# Nanobody swaps against a Nocardia DUF3562 protein

The nanobody covers a largely helical surface of its target, a DUF3562 domain-containing protein from Nocardia. Acidic and polar residues lie along one helix, beside a nonpolar patch that extends onto the next. Nothing here has been tested at the bench, and all structures and changes in binding are computed.

Target sequence: MRDDEDTQIQFALERLIRRHPEVPPSRVAGVVAQAREVFVDAKVRNFVPLLIERRAALELAAMSGVQSVPAHP

Starting nanobody: EVQLVESGGGVVQPGRSLRLSCAASGFDLEAYNMHWVRQAPGKGLEWIGNINFQGITKYNPSLKSLVTISRDDSTNTLYLQMNSLRAEDTAIYYCARQKFLSGVLAYWGKGTLVTVSS

The two are predicted to dock like this:
């Protein structure tokens, strides 16, 4: 079970590395690892790899400084 | 495809040093925890050590003073420096990639043979 989740997270890592060629791969790995920590205790695991990838992608976009996401109330 | 190709093995005299290389392709070596493992003739696998994606090394306590693991991210190459070689260091030396955020060594090279002989 967790083996399949780990595989999905590794695929997410590889996608994020390709999408962010200006970010060192070791730094992308760090962002994904930190994002995973947010969900370590989640009881429902079905979407955890997707949520990790989404969170990591937002963090990587913020690092580039190309676009800022407006703050909303 | 993930490929790992070890090189630098051969016959070496006792007391000498040797550096092994592991050329990685199909992935960015710096994103993964990378390991060196050896197998002496007729024996099981012995873990030598690793370097994690943050660049931190850990070693088998029995080998700690004799080995150094490093990597060169620009050439995507992992290294094992071995010093003060002895006959018991004769083995096939493998590099292996750990599955991301897992304890499993899922990807292995074919190995390079080191023979320590007078």
């Amino acid at each position: 079970m967790r083996d399949d989740e780990d595989t999905q997270i590794q695929f997410a890592l590889e996608r994020l590395i390709r999408r962010h060629p200006e970010v060192p791969p070791s730094r992308v790995a760090g962002v994904v690892a930190q994002a995973r920590e947010v969900f370590v205790d989640a009881k429902v695991r079905n979407f955890v790899p997707l949520l990790i990838e989404r969170r990591a992608a937002l963090e990587l976009a913020a690092m580039s400084g190309v676009q800022s996401v407006p703050a909303h109330p | 495809e993930v490929q790992l190709v070890e090189s630098g093995g051969g016959v070496v005299q006792p007391g000498r040093s040797l550096r092994l290389s592991c050329a990685a392709s199909g992935f960015d070596l710096e994103a993964y925890n990378m390991h060196w493992v050896r197998q002496a003739p007729g024996k099981g696998l012995e873990w030598i050590g690793n370097i994690n994606f943050q660049g931190i090394t850990k070693y088998n306590p029995s080998l700690k003073s004799l080995v150094t693991i490093s990597r060169d991210d620009s050439t995507n190459t992992l290294y094992l420096q071995m010093n003060s070689l002895r006959a018991e260091d004769t083995a096939i030396y493998y590099c292996a990639r750990q599955k991301f955020l897992s304890g499993v060594l899922a990807y292995w090279g074919k190995g390079t043979l080191v023979t320590v002989s007078s």

Residues are numbered sequentially along each chain, not by an antibody scheme. Each trial changes the binder and is compared with the current lead, the best design so far.

## Trial 1: Arg97Leu

Arg97, in the binder's CDR3 loop, only grazes target Gln10. Replacing it with leucine is expected to reduce affinity sharply. The variant has no reliably modelled pose. So faint a contact hardly explains the loss, and arginine may instead help shape the loop.

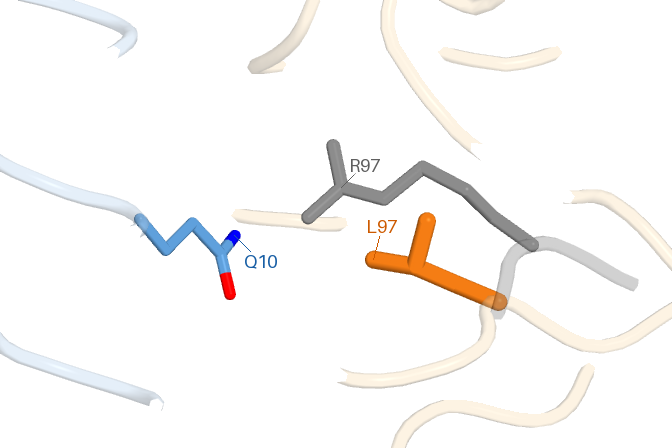
Arg97Leu beside target Gln10, with the old side chain in gray, the new one in orange and target residues in blue. In every panel, a dashed line is a polar contact in that particular model; the description keeps to bonds found in a majority of the models.

## Trial 2: Asn33Ala and Lys99Leu

This trial pairs Asn33Ala in CDR1 with Lys99Leu in CDR3. Asn33 has no consistent target contact, while Lys99 forms a salt bridge with target Asp3, hydrogen-bonds to the Asp3 backbone and Thr7, and rests against Asp6 and Thr7.

Together, the swaps are expected to reduce affinity greatly. No dependable complex emerges. Losing the lysine's polar bonds is a plausible cause, but this trial cannot separate the two changes.

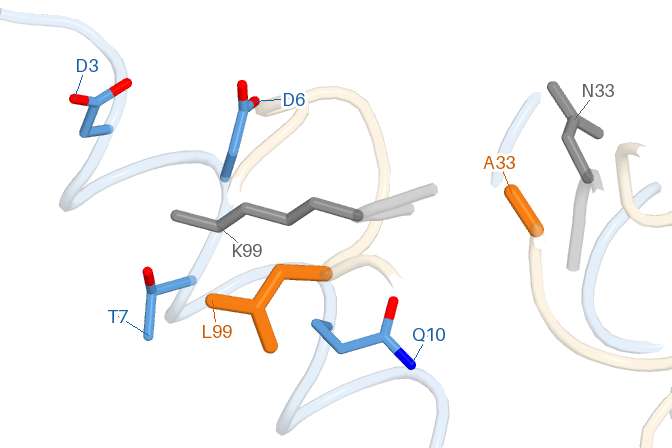
Asn33Ala and Lys99Leu, with target Asp3, Asp6, Thr7 and Gln10.

## Trial 3: Lys99Leu

Here Lys99Leu comes alone, replacing the side chain that meets target Asp3, Asp6 and Thr7. A large reduction in affinity is expected. The binder cannot be placed with confidence even with Asn33 intact, probably because leucine offers this acidic, polar stretch neither charge nor side-chain hydrogen bonds.

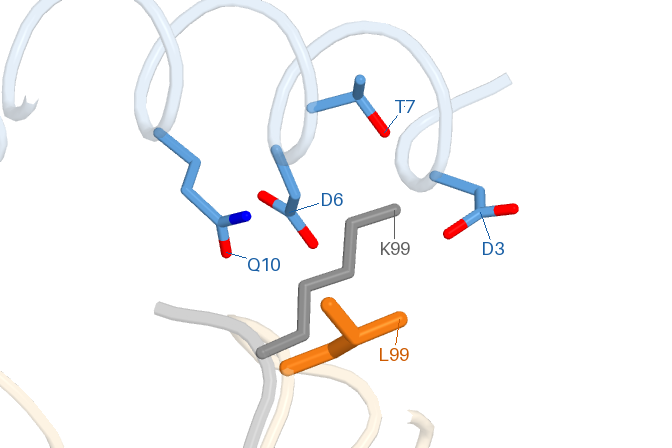
Lys99Leu laid onto the earlier design's pose, near target Asp3, Asp6, Thr7 and Gln10.

## Trial 4: Ser102Asn

Ser102 in CDR3, which brushes target Asp6, becomes asparagine. Affinity is expected to stay about the same, and the swap is not kept. Asn102 hydrogen-bonds to Asp6, but binder Lys99 stops packing against Asp6 and Thr7, so the gain and loss may cancel.

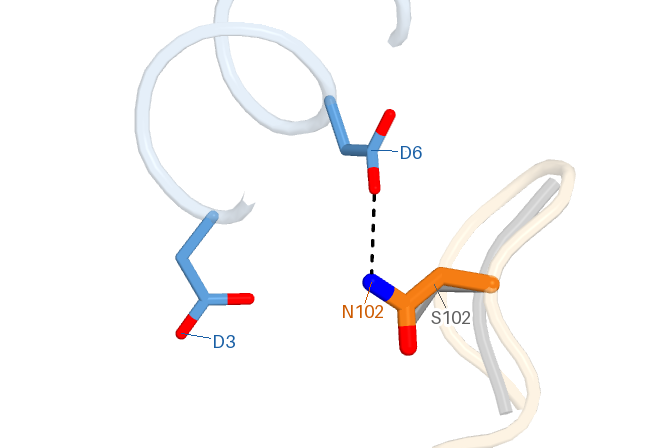
Ser102Asn with target Asp3 and Asp6.

## Trial 5: Phe100Val

Phe100 in CDR3 nestles among target Ile9, Gln10, Leu13, Ala29 and Val32, and its backbone hydrogen-bonds to Gln10. Valine in its place is expected to reduce affinity severely. The resulting pose is uncertain. Valine is probably too small to span a mostly nonpolar patch shared by two helices.

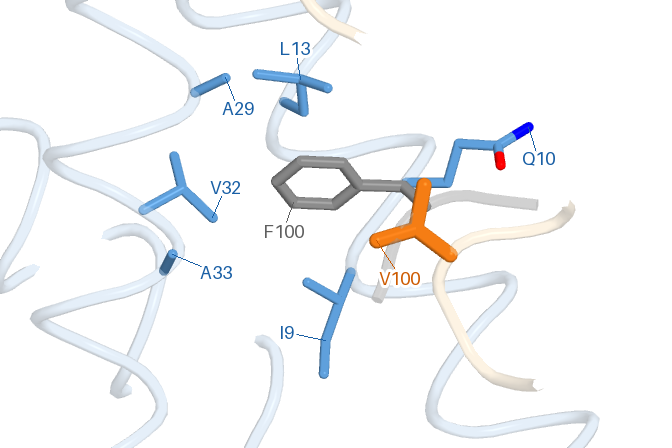
Phe100Val laid onto the earlier design's pose, among target Ile9, Gln10, Leu13, Ala29, Val32 and Ala33.

## Trial 6: Ala106Asp

Aspartate replaces Ala106, a CDR3 residue with no lasting target contact. The swap is expected to enhance affinity, and this variant becomes the current lead. Asp106 only just reaches target Gln10, too little to explain the gain. An effect on the loop's conformation is possible.

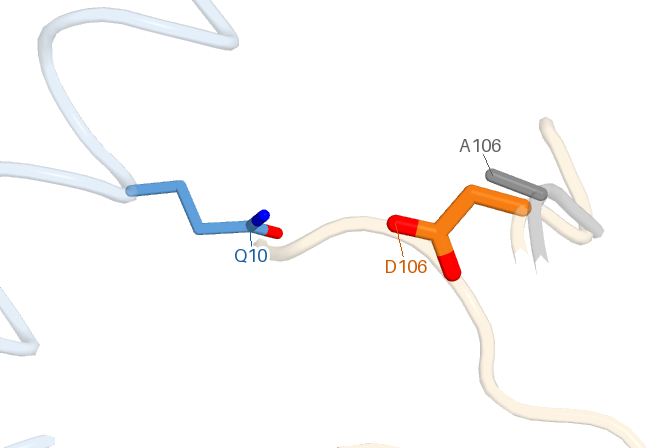
Ala106Asp with target Gln10.

## Trial 7: Ser102Thr

Binder Ser102, still in light contact with target Asp6, changes to threonine. Enhanced affinity is expected, so Thr102 joins Asp106 in the current lead. The new side chain sits against Asp6. Its extra methyl group likely improves the fit while keeping the residue compact.

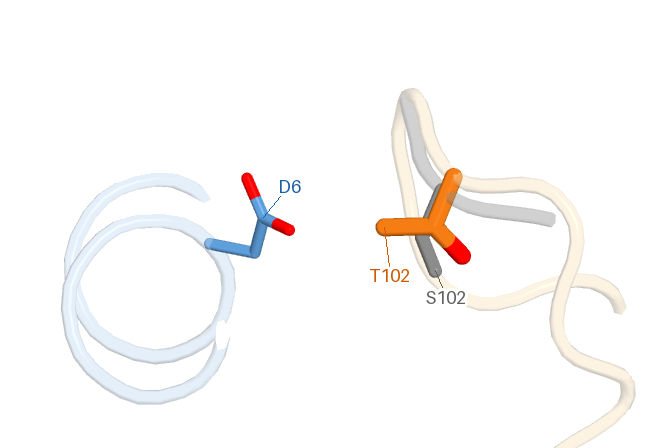
Ser102Thr with target Asp6.

## Trial 8: Lys99Arg

In the current lead, Lys99 lies against target Asp6 and Thr7 and hydrogen-bonds to Thr7. Swapping it for arginine is expected to reduce affinity, so lysine stays. Arg99 keeps the Thr7 bond and adds one to the backbone of target Asp3, but loses the packing. Positive charge alone seems insufficient, and the broader guanidinium group may fit less well.

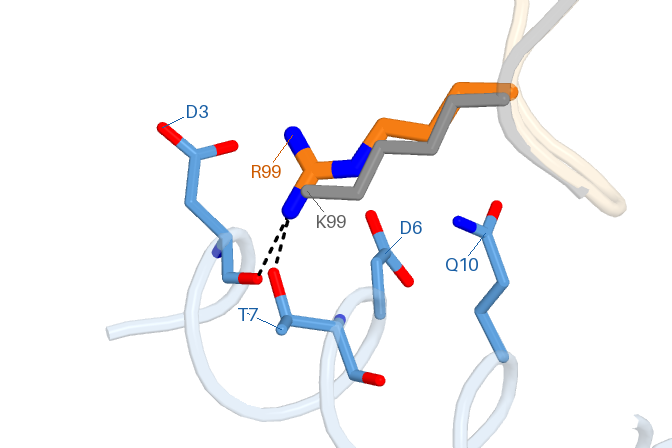
Lys99Arg with target Asp3, Asp6, Thr7 and Gln10.

## Trial 9: Asp28Leu and Ala31Leu

Leucines replace Asp28 and Ala31 in CDR1. Both original residues touch target Pro25, and Asp28 also sits near the like charge of target Glu14. The pair is expected to reduce affinity substantially. No convincing binding mode is found. Crowding at position 31 could outweigh any relief of charge repulsion, although neither swap is tested alone.

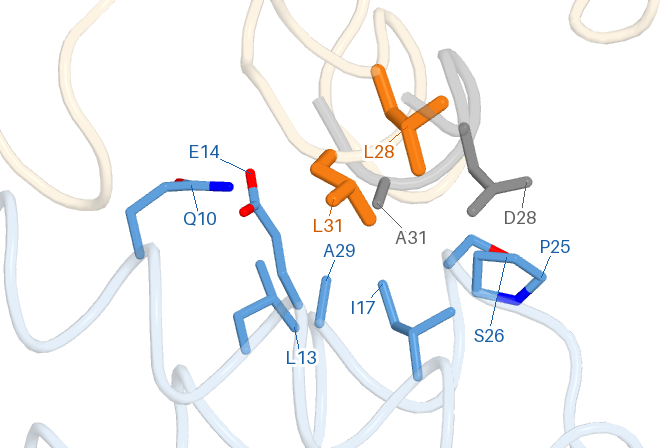
Asp28Leu and Ala31Leu, with target residues including Glu14, Ile17, Pro25 and Ser26.

## Trial 10: Lys99Leu

Lys99Leu is now tried alongside Thr102 and Asp106, where the lysine contacts target Asp6 and hydrogen-bonds to Thr7. The expected result is a steep reduction in affinity, with no trustworthy pose. Since this lead shows no steady salt bridge to target Asp3, the lysine's value probably includes its fit and its bond to Thr7.

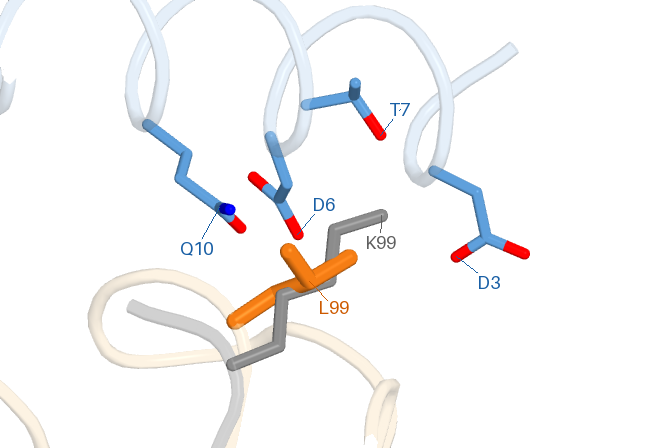
Lys99Leu with target Asp3, Asp6, Thr7 and Gln10.

## Trial 11: Arg97Pro

Proline takes the place of binder Arg97, which skims target Gln10. This is expected to reduce affinity drastically, and the binder's placement becomes unclear. Proline constrains the backbone, but leucine also fares badly here, suggesting that the arginine side chain itself supports CDR3.

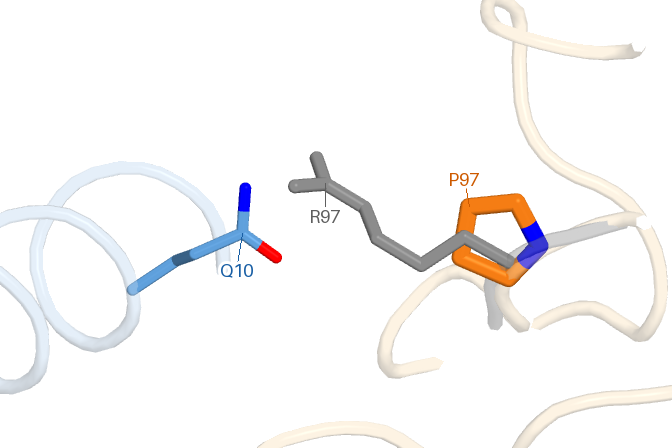
Arg97Pro laid onto the earlier design's pose, near target Gln10.

## Trial 12: Asp28Tyr and Gln98Glu

Tyrosine replaces binder Asp28, which touches target Pro25 and lies near Glu14. Glutamate replaces Gln98, a CDR3 residue without a regular target partner. The combination is expected to enhance affinity, and both swaps enter the current lead.

Tyr28 leans on target Ile17 as well as Pro25, while Glu98 still has no steady contact. Elsewhere, binder Lys99 regains its hydrogen bond to the target's Asp3 backbone, and binder Leu101 loses contact with target Arg36. Added nonpolar packing and less repulsion from Glu14 could explain the gain, but neither swap can be credited separately.

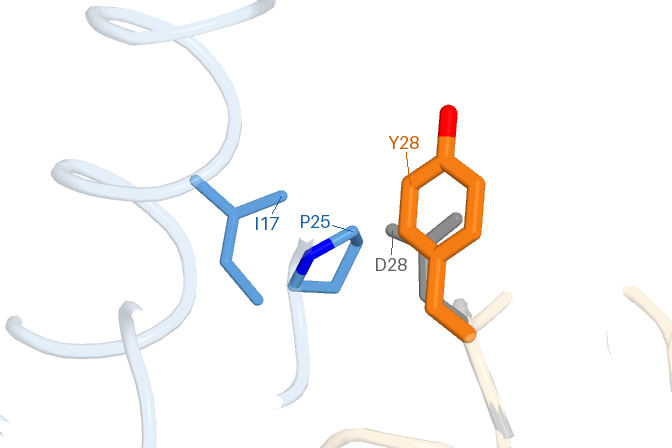
Asp28Tyr with target Ile17 and Pro25.

## Trial 13: Thr102Lys

Binder Thr102, resting against target Asp6, becomes lysine. The swap is expected to reduce affinity by a wide margin. Lys102 keeps the packing and adds a salt bridge to Asp6, and binder Leu101 again meets target Arg36. However, binder Lys99 loses its bond to the target's Asp3 backbone. A second long, positive side chain may disturb Lys99, though the contacts do not fully explain so large a loss.

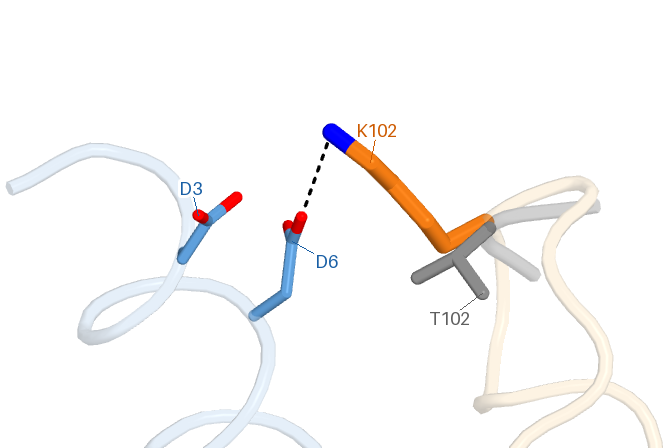
Thr102Lys with target Asp6.

## Trial 14: Asp106Leu

Binder Asp106 makes marginal contact with target Gln10. Leucine here is expected to reduce affinity, so aspartate is retained. Leu106 has no persistent target contact. Aspartate outperforms both alanine and leucine, which suggests that polarity or negative charge helps indirectly.

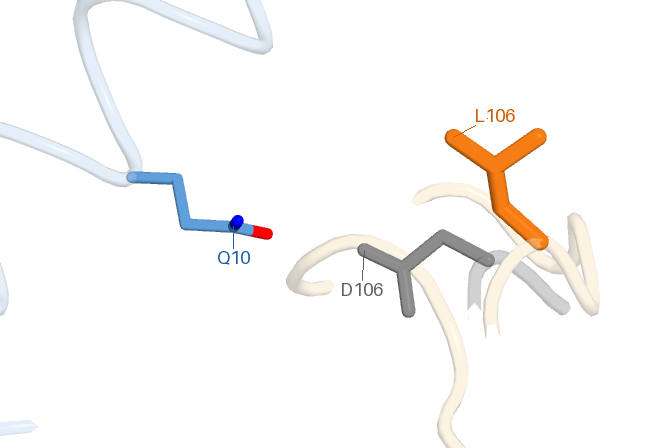
Asp106Leu with target Gln10.

## Trial 15: Phe100Ile

Isoleucine replaces binder Phe100, which contacts target Ile9, Gln10, Leu13, Ala29 and Val32. Affinity is expected to be much reduced, and no pose can be assigned with assurance. As with valine, being nonpolar appears insufficient. The patch probably needs the reach and flat face of the ring.

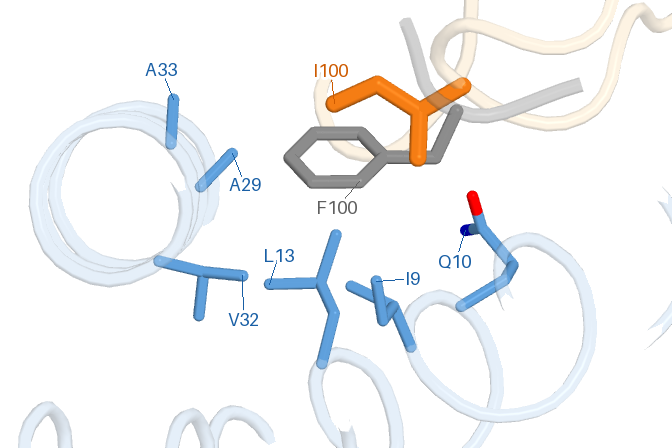
Phe100Ile among target Ile9, Gln10, Leu13, Ala29, Val32 and Ala33.

## Trial 16: Val104Ile

Val104 in CDR3, which makes no sustained contact with the target, becomes isoleucine. Little change in affinity is expected, and the current lead stands. Ile104 also stays clear of the target, so its extra carbon likely adds nothing to the interface.

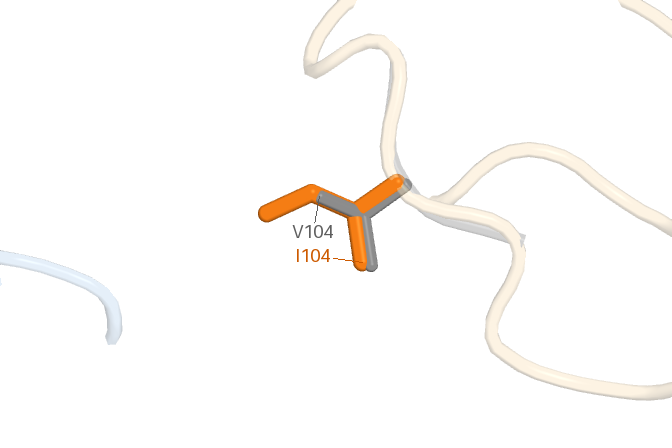
Val104Ile, with no target residue close enough to draw.

## The design with Asp28Tyr, Gln98Glu, Ser102Thr and Ala106Asp

The best design overall comes from trial 12. Together, its four swaps are expected to enhance affinity greatly over the starting nanobody, and its interface is predicted with confidence.

Final sequence: EVQLVESGGGVVQPGRSLRLSCAASGFYLEAYNMHWVRQAPGKGLEWIGNINFQGITKYNPSLKSLVTISRDDSTNTLYLQMNSLRAEDTAIYYCAREKFLTGVLDYWGKGTLVTVSS

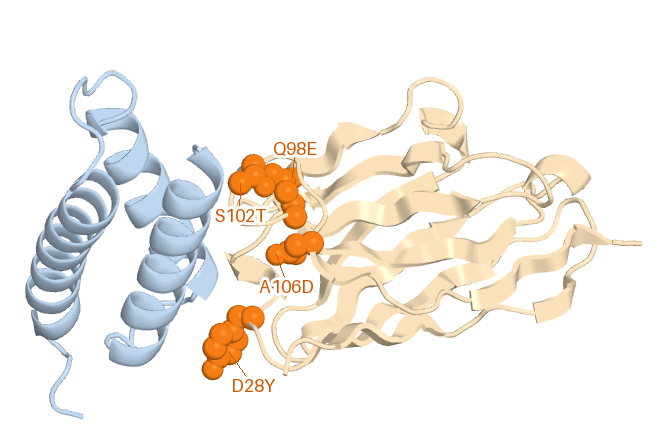
The whole final complex, with the target in pale blue, the binder in pale orange and side chains that differ from the start as orange spheres.

## What this target wants from a binder

The predictions favor an interface built around two CDR3 residues. Phe100 sets an aromatic ring between the target's helices, and Lys99 brings a slender, positive hydrogen-bond donor to target Asp3, Asp6 and Thr7. Nearby, compact threonine is preferred at binder position 102. Binder Arg97 and Asp106 are also favored despite minimal contact, perhaps because they support the loop.

In CDR1, the predictions favor Tyr28 against target Ile17 and Pro25, although it is tested only together with Glu98. The modelled interface also retains binder Ala31 against target Pro25, and hydrogen bonds from binder Glu30 to target Ser26 and from binder Tyr32 to target Glu14. Binder Phe53 covers target Ala29 and Gly30, and binder Leu101 meets target Ala33. None of these retained positions is varied alone.

The swaps to avoid, on predicted affinity, are branched aliphatic residues at 100, leucine or arginine at 99, leucine or proline at 97, leucine at 106, and paired leucines at 28 and 31. Lysine at 102 is also strongly disfavored despite its salt bridge, so even beside an acidic patch, an added positive charge should be judged by its effect on the whole interface.